The target was a phytoene/squalene synthase family protein from Hyphomonadaceae.

Target sequence: MVSMTHSSTPPTPEIWLNIDRRLRTGDEDRWLSSRYAQSEARNDLIALYAFCWELARVRLIVTEPTLGAIRFQWWRDALTELEEGRPPRAHDVVSVVAVMLDRSTLNTADLMSIVDGYETAFEQKDRALEPEAAIAGFASRIVAPSVDLGADIEKLAHEFAAARRGEAVASPAPIVRLPTAVLPALAHFRLRKLYAREVSPRPLSKRLSVLRAVLSGKV

Starting minibinder: MRKLTPEEQKDLRDAVSKHMDKLYEADQEGYIYSLEQIGEDDKFIYYRLYYKTSKGEEKYVDFKIPKR

This is the structural model for those sequences.
Amino acid sequence: MVSMTHSSTPPTPEIWLNIDRRLRTGDEDRWLSSRYAQSEARNDLIALYAFCWELARVRLIVTEPTLGAIRFQWWRDALTELEEGRPPRAHDVVSVVAVMLDRSTLNTADLMSIVDGYETAFEQKDRALEPEAAIAGFASRIVAPSVDLGADIEKLAHEFAAARRGEAVASPAPIVRLPTAVLPALAHFRLRKLYAREVSPRPLSKRLSVLRAVLSGKV
Amino acid sequence: MRKLTPEEQKDLRDAVSKHMDKLYEADQEGYIYSLEQIGEDDKFIYYRLYYKTSKGEEKYVDFKIPKR
């Protein structure tokens, strides 16, 4: 008589608010562009990005390779359990990821590739190996699954990542038009131009820059 | 710094993962950040797992794994 369905209960509104607030603190840039998505797509974006942030921040909080490997394996095990149809682990990010996987074209293998990328970057102490292009592609599939973005997105993703690290980019992409449907996933790429001018842009400047990208369709 | 056997590596990963589960059940914004071997005897290897609560408090839990 014990029901196993109680562990698949949808996350509460409070859980979604907590994830949203954690993402805003951890990755304001992606959080900003997600504000322009409709509510279900916005929740899927913040689930993806909160998952990415949990992996990205490992390099910020641990230095021991063994502890890093254990943290990445914990996420792999959480994803394997979801793939096997088992209840989400007791972690808000896992529960919202389960919802996103249920209603998007993304699957656990896609998220495993993100874990692999962050672990490789962590082990090699090389942030250029972080899976920025893959994340951009997955975010675009969430908001506009039928749009083909091509290789230009990879260049923009790497340029954005380098710029917010404070790194010079040898051949910066010009401002380009993107399809309107993908802007909630990619509008923050406009910030690469702001970071090229300022190391620590003020929050208002970032908000205005992203708004300008959404209104113009240009990043 | 003792090199662990594959069985000991698995035991360590399992123990830390169990503590991560407990931490997340109690404090979703808490996180582990450091792991230190604090000793050993002829049967066990002793560890200290450092974690931070959502309120910024730094804490630790001690545990051991068997030598194999």

All the structures and binding effects here came from computation, and none was measured.

## Methionine at position 13

The first mutant changed R to M at position 13, in the binder's helix, and it ranked far worse than the starting design. R13 had rested against the target's I70. With methionine, the binder could not be placed reliably, so there were no new contacts to explain the loss. The starting design remained the current lead.

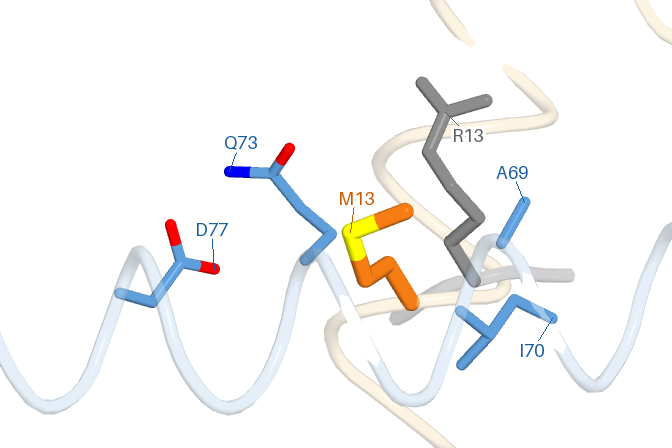
R (gray) to M (orange) at binder position 13, with the target's A69, I70, Q73 and D77 in blue. Each close-up shows one of several predicted models, with close polar atoms joined by dashes; the discussion ignores those that don't recur across predictions.

## Aspartate at position 34

On the binder's first strand, S to D at position 34 left predicted affinity about where it was. Serine had formed a hydrogen bond with the target's E64, whereas aspartate only brushed that residue and nearby T63 and L67. This suggested that the bond contributed little. The substitution was not kept.

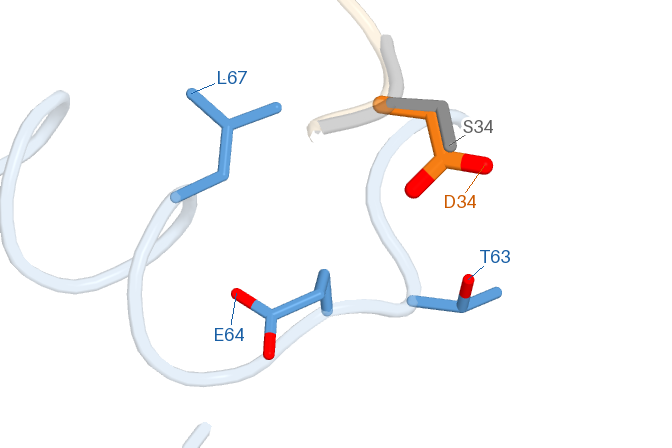
S to D at binder position 34, with target residues T63, E64 and L67.

## Histidine at position 16

Back in the binder's helix, V to H at position 16 made predicted affinity fall steeply. Valine had sat against the target's I70, one hydrocarbon side chain meeting another. The mutant gave no trustworthy bound arrangement, so its contacts were unknown. Perhaps the larger, more polar ring did not fit. The current lead kept V16.

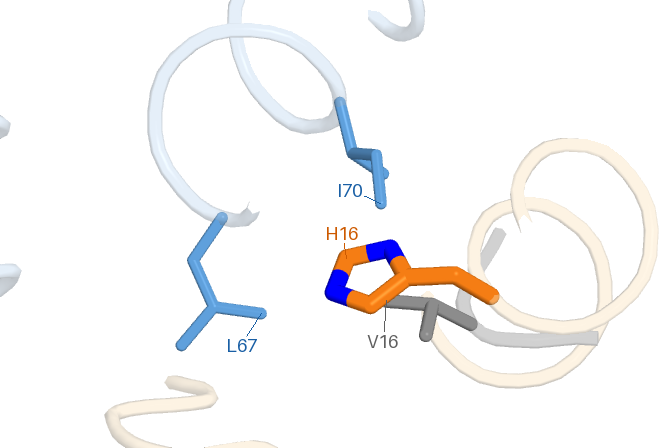
V to H at binder position 16, beside the target's L67 and I70.

## Isoleucine at position 35

Next came L to I at position 35, on the binder's first strand, which ranked about level with the current lead. Leucine had only grazed the target's E64 and L67, while isoleucine settled against L67. Binder Y33 also gained backbone hydrogen bonding to target T63, but binder I32 lost its packing against target R71. These changes may have cancelled, and L35 stayed.

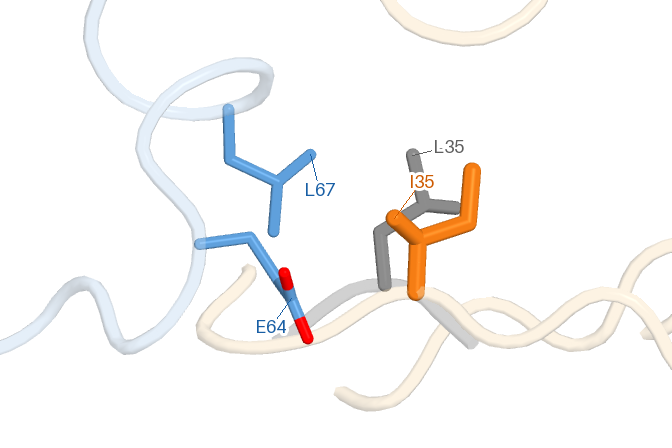
L to I at binder position 35, with E64 and L67 of the target.

## Tyrosine at position 13

With R to Y at position 13, in its helix, the binder was predicted to bind better. Where arginine had leaned on the target's I70, tyrosine lay along I70, Q73, W74 and D77 and made a hydrogen bond to D77. Elsewhere, hydrogen bonds appeared from the backbone of binder Q28 to target R22, and from the binder's Y33 backbone and S34 to target T63.

A likely reason for the gain was that this target helix offered both a broad surface and an acidic group. Tyrosine had a flat ring for one and a hydroxyl for the other, and methionine had neither. This mutant became the current lead.

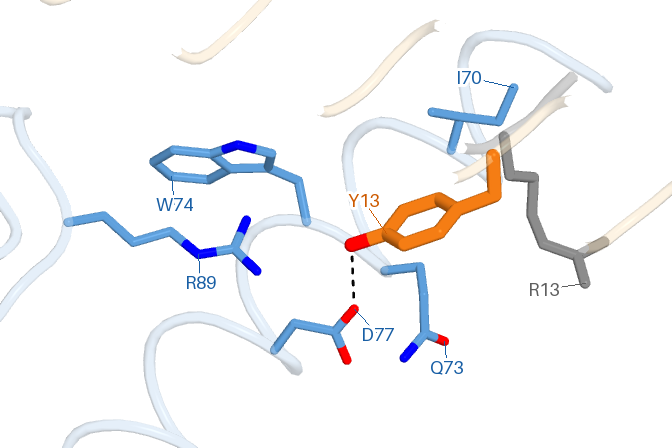
R to Y at binder position 13, with the target's I70, Q73, W74, D77 and R89.

## Asparagine at position 21

On top of Y13, D to N at position 21 in the binder's helix made the modelled interaction stronger. Both side chains formed a hydrogen bond with the target's W74. In the starting design D21 had also made a salt bridge to target R89, but that was already absent from the current lead.

Removing an unpartnered charge may have lowered the cost of shedding water at the interface. The contacts alone did not explain the gain, since binder Y33 and S34 lost their hydrogen bonds to target T63, and binder L35 lost a backbone bond to target E64. The design with Y13 and N21 became the current lead.

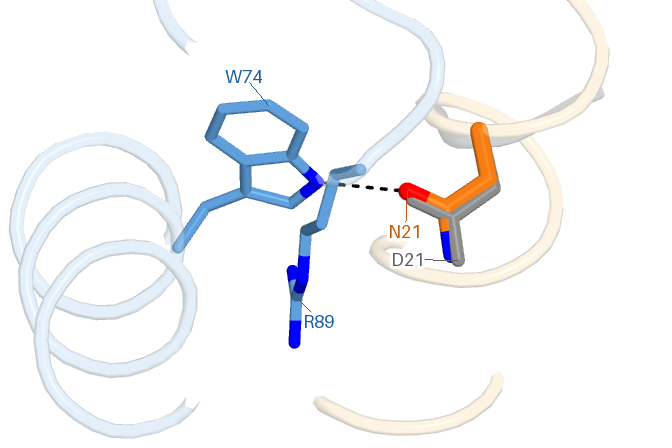
D to N at binder position 21, near the target's W74 and R89.

## Aspartate at position 29

In a binder loop, E to D at position 29 made no real difference to the ranking. Glutamate had formed a salt bridge with the target's R21 and lain against R22, while the shorter aspartate paired with R22 instead. Either arginine seemed an adequate partner. E29 was retained.

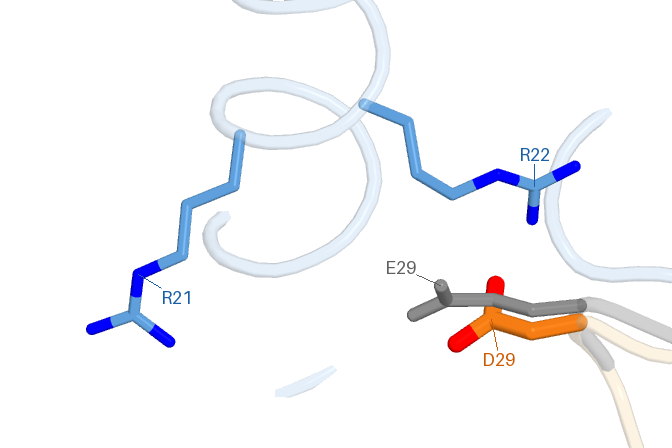
E to D at binder position 29, with target residues R21 and R22.

## Methionine at position 33

Changing Y to M at position 33, on the binder's first strand, was computed to be highly unfavorable. Tyrosine had pressed against the target's I61. Methionine gave up that contact, although it bonded backbone to backbone with target T63. Along the binder strand, S34 lost its hydrogen bond to target E64, and L35 traded its packing against target L67 for a backbone bond to E64. The new bonds apparently could not make up for the lost ring and packing. Y33 stayed.

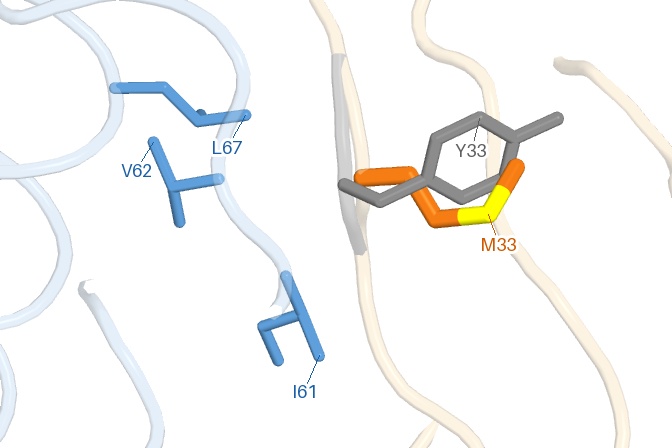
Y to M at binder position 33, with the target's I61, V62 and L67.

## Arginine at position 25

A charge reversal in the binder's helix, E to R at position 25, left the modelled interaction about as strong as before. Both side chains lay against A90 in a target loop, and the backbone of binder L35 picked up a hydrogen bond to target E64. The sign of the charge seemed to matter little, and the current lead was unchanged.

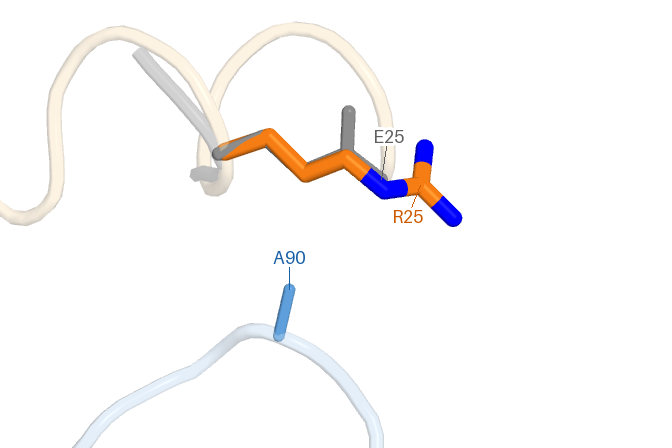
E to R at binder position 25, next to the target's A90.

## Glutamate at position 24

One residue earlier in the helix, the mutant with Y to E at position 24 was predicted to bind far worse. Tyrosine had nestled against the target's W74 and H91. Glutamate exchanged those contacts for a salt bridge with target R71. Binder Q28 also lost its hydrogen bond to the backbone of target A90, and binder E29 and I32 lost their packing against target R22 and R71, respectively. The charge pair seemed a poor replacement for an aromatic cluster, and the mutant was dropped.

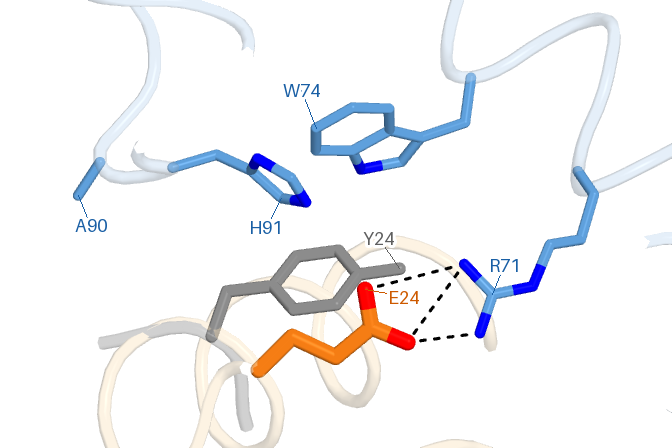
Y to E at binder position 24, with target residues R71, W74, A90 and H91.

## Threonine at position 33

On the binder's first strand, Y to T at position 33 ranked worse than the current lead. Unlike tyrosine, which had rested on the target's I61, the small threonine only skimmed I61, V62 and L67. As with methionine, binder S34 lost its hydrogen bond to target E64, and binder L35 its packing against L67. The ring may have helped seat the whole strand, and Y33 was retained.

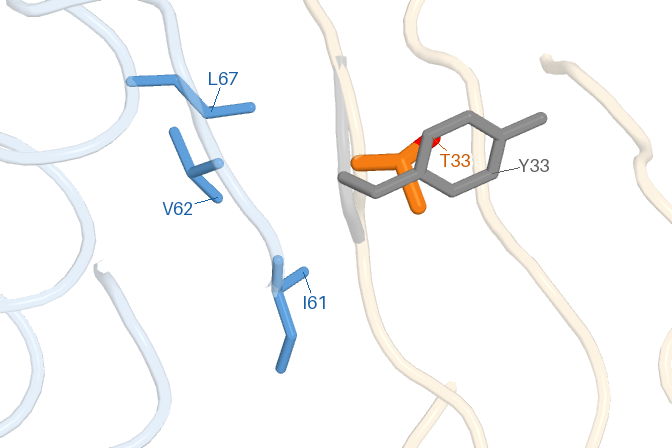
Y to T at binder position 33, with target residues I61, V62 and L67.

## Aspartate at position 32

With I to D at position 32, on the same strand, predicted affinity fell sharply. Isoleucine had fitted against the target's L67 and R71, with a hydrogen bond from its backbone to R71. Aspartate instead bonded backbone to backbone with target I61, as did binder Y33, and binder E29 found salt bridges with target R22 and R57. Meanwhile, binder Q28 lost its hydrogen bonds to target A90 and D92 and its packing against H91. Replacing a hydrophobic anchor with a charge probably cost more than the new polar contacts returned. I32 was kept.

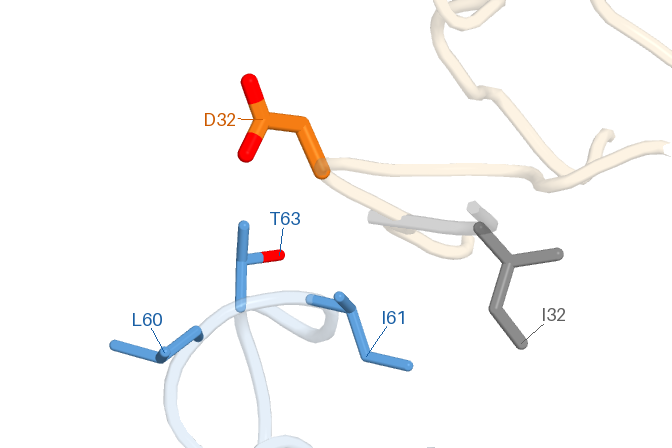
I to D at binder position 32, with the old binder laid onto the new pose and the target's L60, I61 and T63 drawn.

## Leucine at position 24

After Y to L at position 24, in the binder's helix, the modelled interaction got much weaker. Leucine still met the target's W74 but no longer packed against H91. Binder Q28 gained a hydrogen bond to target D92, yet, as with glutamate, it lost its bond to target A90, and binder I32 lost its packing against target R71. Hydrophobic character alone seemed insufficient without tyrosine's reach or flat shape. Y24 remained.

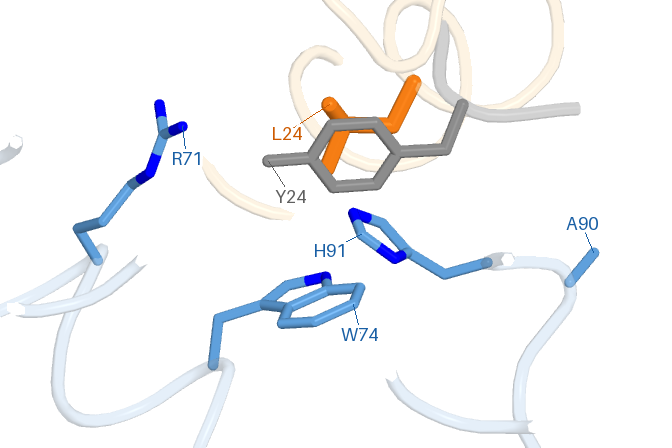
Y to L at binder position 24, with the target's R71, W74, A90 and H91.

## Phenylalanine at position 33

Changing Y to F at position 33, on the binder's first strand, was computed to be roughly neutral. Phenylalanine replaced tyrosine's packing against target I61 with only glancing contact to I61, V62, E64 and L67. Unlike methionine and threonine, however, it preserved the contacts of binder S34 and L35. This suggested that the ring supported the strand and the hydroxyl was dispensable. The current lead kept Y33.

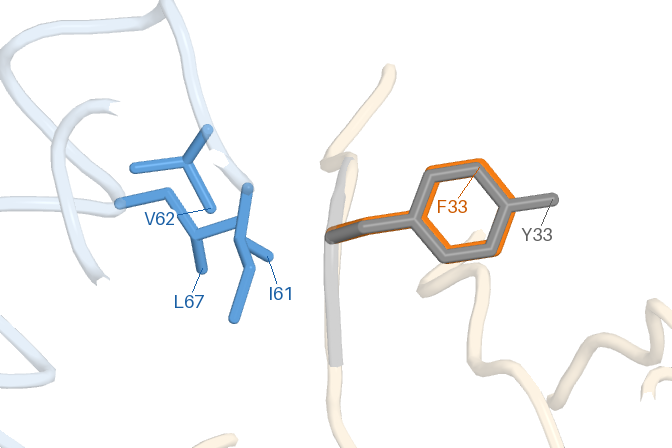
Y to F at binder position 33, beside the target's I61, V62 and L67.

## Tryptophan at position 20

In the binder's helix, M to W at position 20 caused a large fall in predicted affinity. Both side chains lay against the target's R71 and W74, so the contacts did not explain the result. Perhaps flexible methionine fitted a space that the bulky, rigid ring strained. M20 stayed.

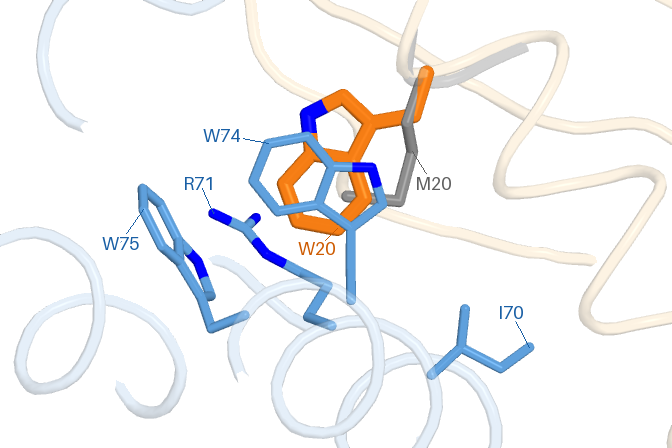
M to W at binder position 20, with target residues I70, R71, W74 and W75.

## Histidine at position 34

On the binder's first strand, S to H at position 34 ranked about the same as the current lead. Serine's hydrogen bond to target E64 gave way to one from histidine to target T63. As with aspartate, the position seemed tolerant of different polar side chains. S34 was retained.

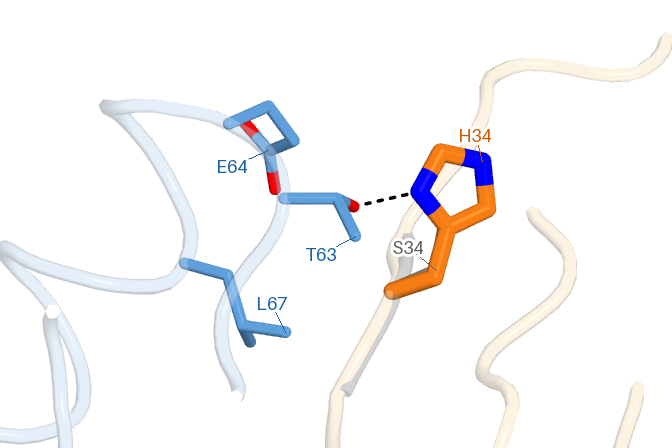
S to H at binder position 34, with the target's T63, E64 and L67.

## What the predictions favored

The best design carried two substitutions, R to Y at position 13 and D to N at position 21. It ranked far better than the start, and its interface was predicted with confidence.

Final minibinder: MRKLTPEEQKDLYDAVSKHMNKLYEADQEGYIYSLEQIGEDDKFIYYRLYYKTSKGEEKYVDFKIPKR

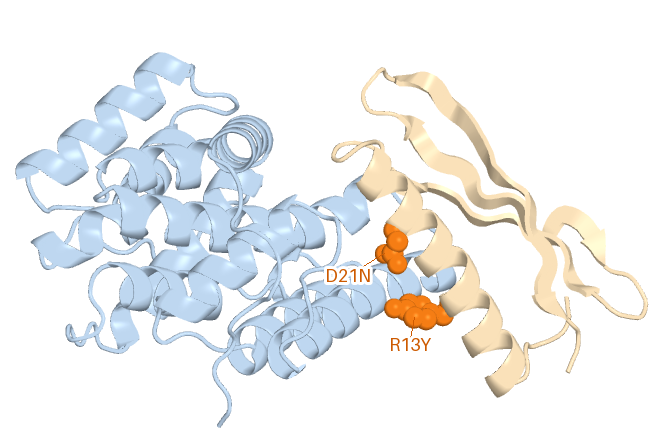
The final complex, with the target in pale blue, the binder in pale orange and the side chains that differed from the start as orange spheres.

The predictions favored a binder helix that closely covered the target's I70, R71 and W74. That meant tyrosine at position 13, reaching target D77, a small hydrophobic valine at 16, a flexible methionine at 20, a neutral amide at 21, and an aromatic ring at 24 spanning target W74 and H91. On the binder's strand, they favored a hydrophobic side chain at 32, against target L67 and R71, and an aromatic ring at 33, near target I61.

Binder positions 25, 29, 34 and 35 tolerated the substitutions tried. The choices to avoid, by these predictions, were methionine at 13, bulky rings at 16 or 20, a negative charge at 24 or 32, and removal of the ring at 24 or 33, even when new salt bridges or hydrogen bonds appeared in exchange.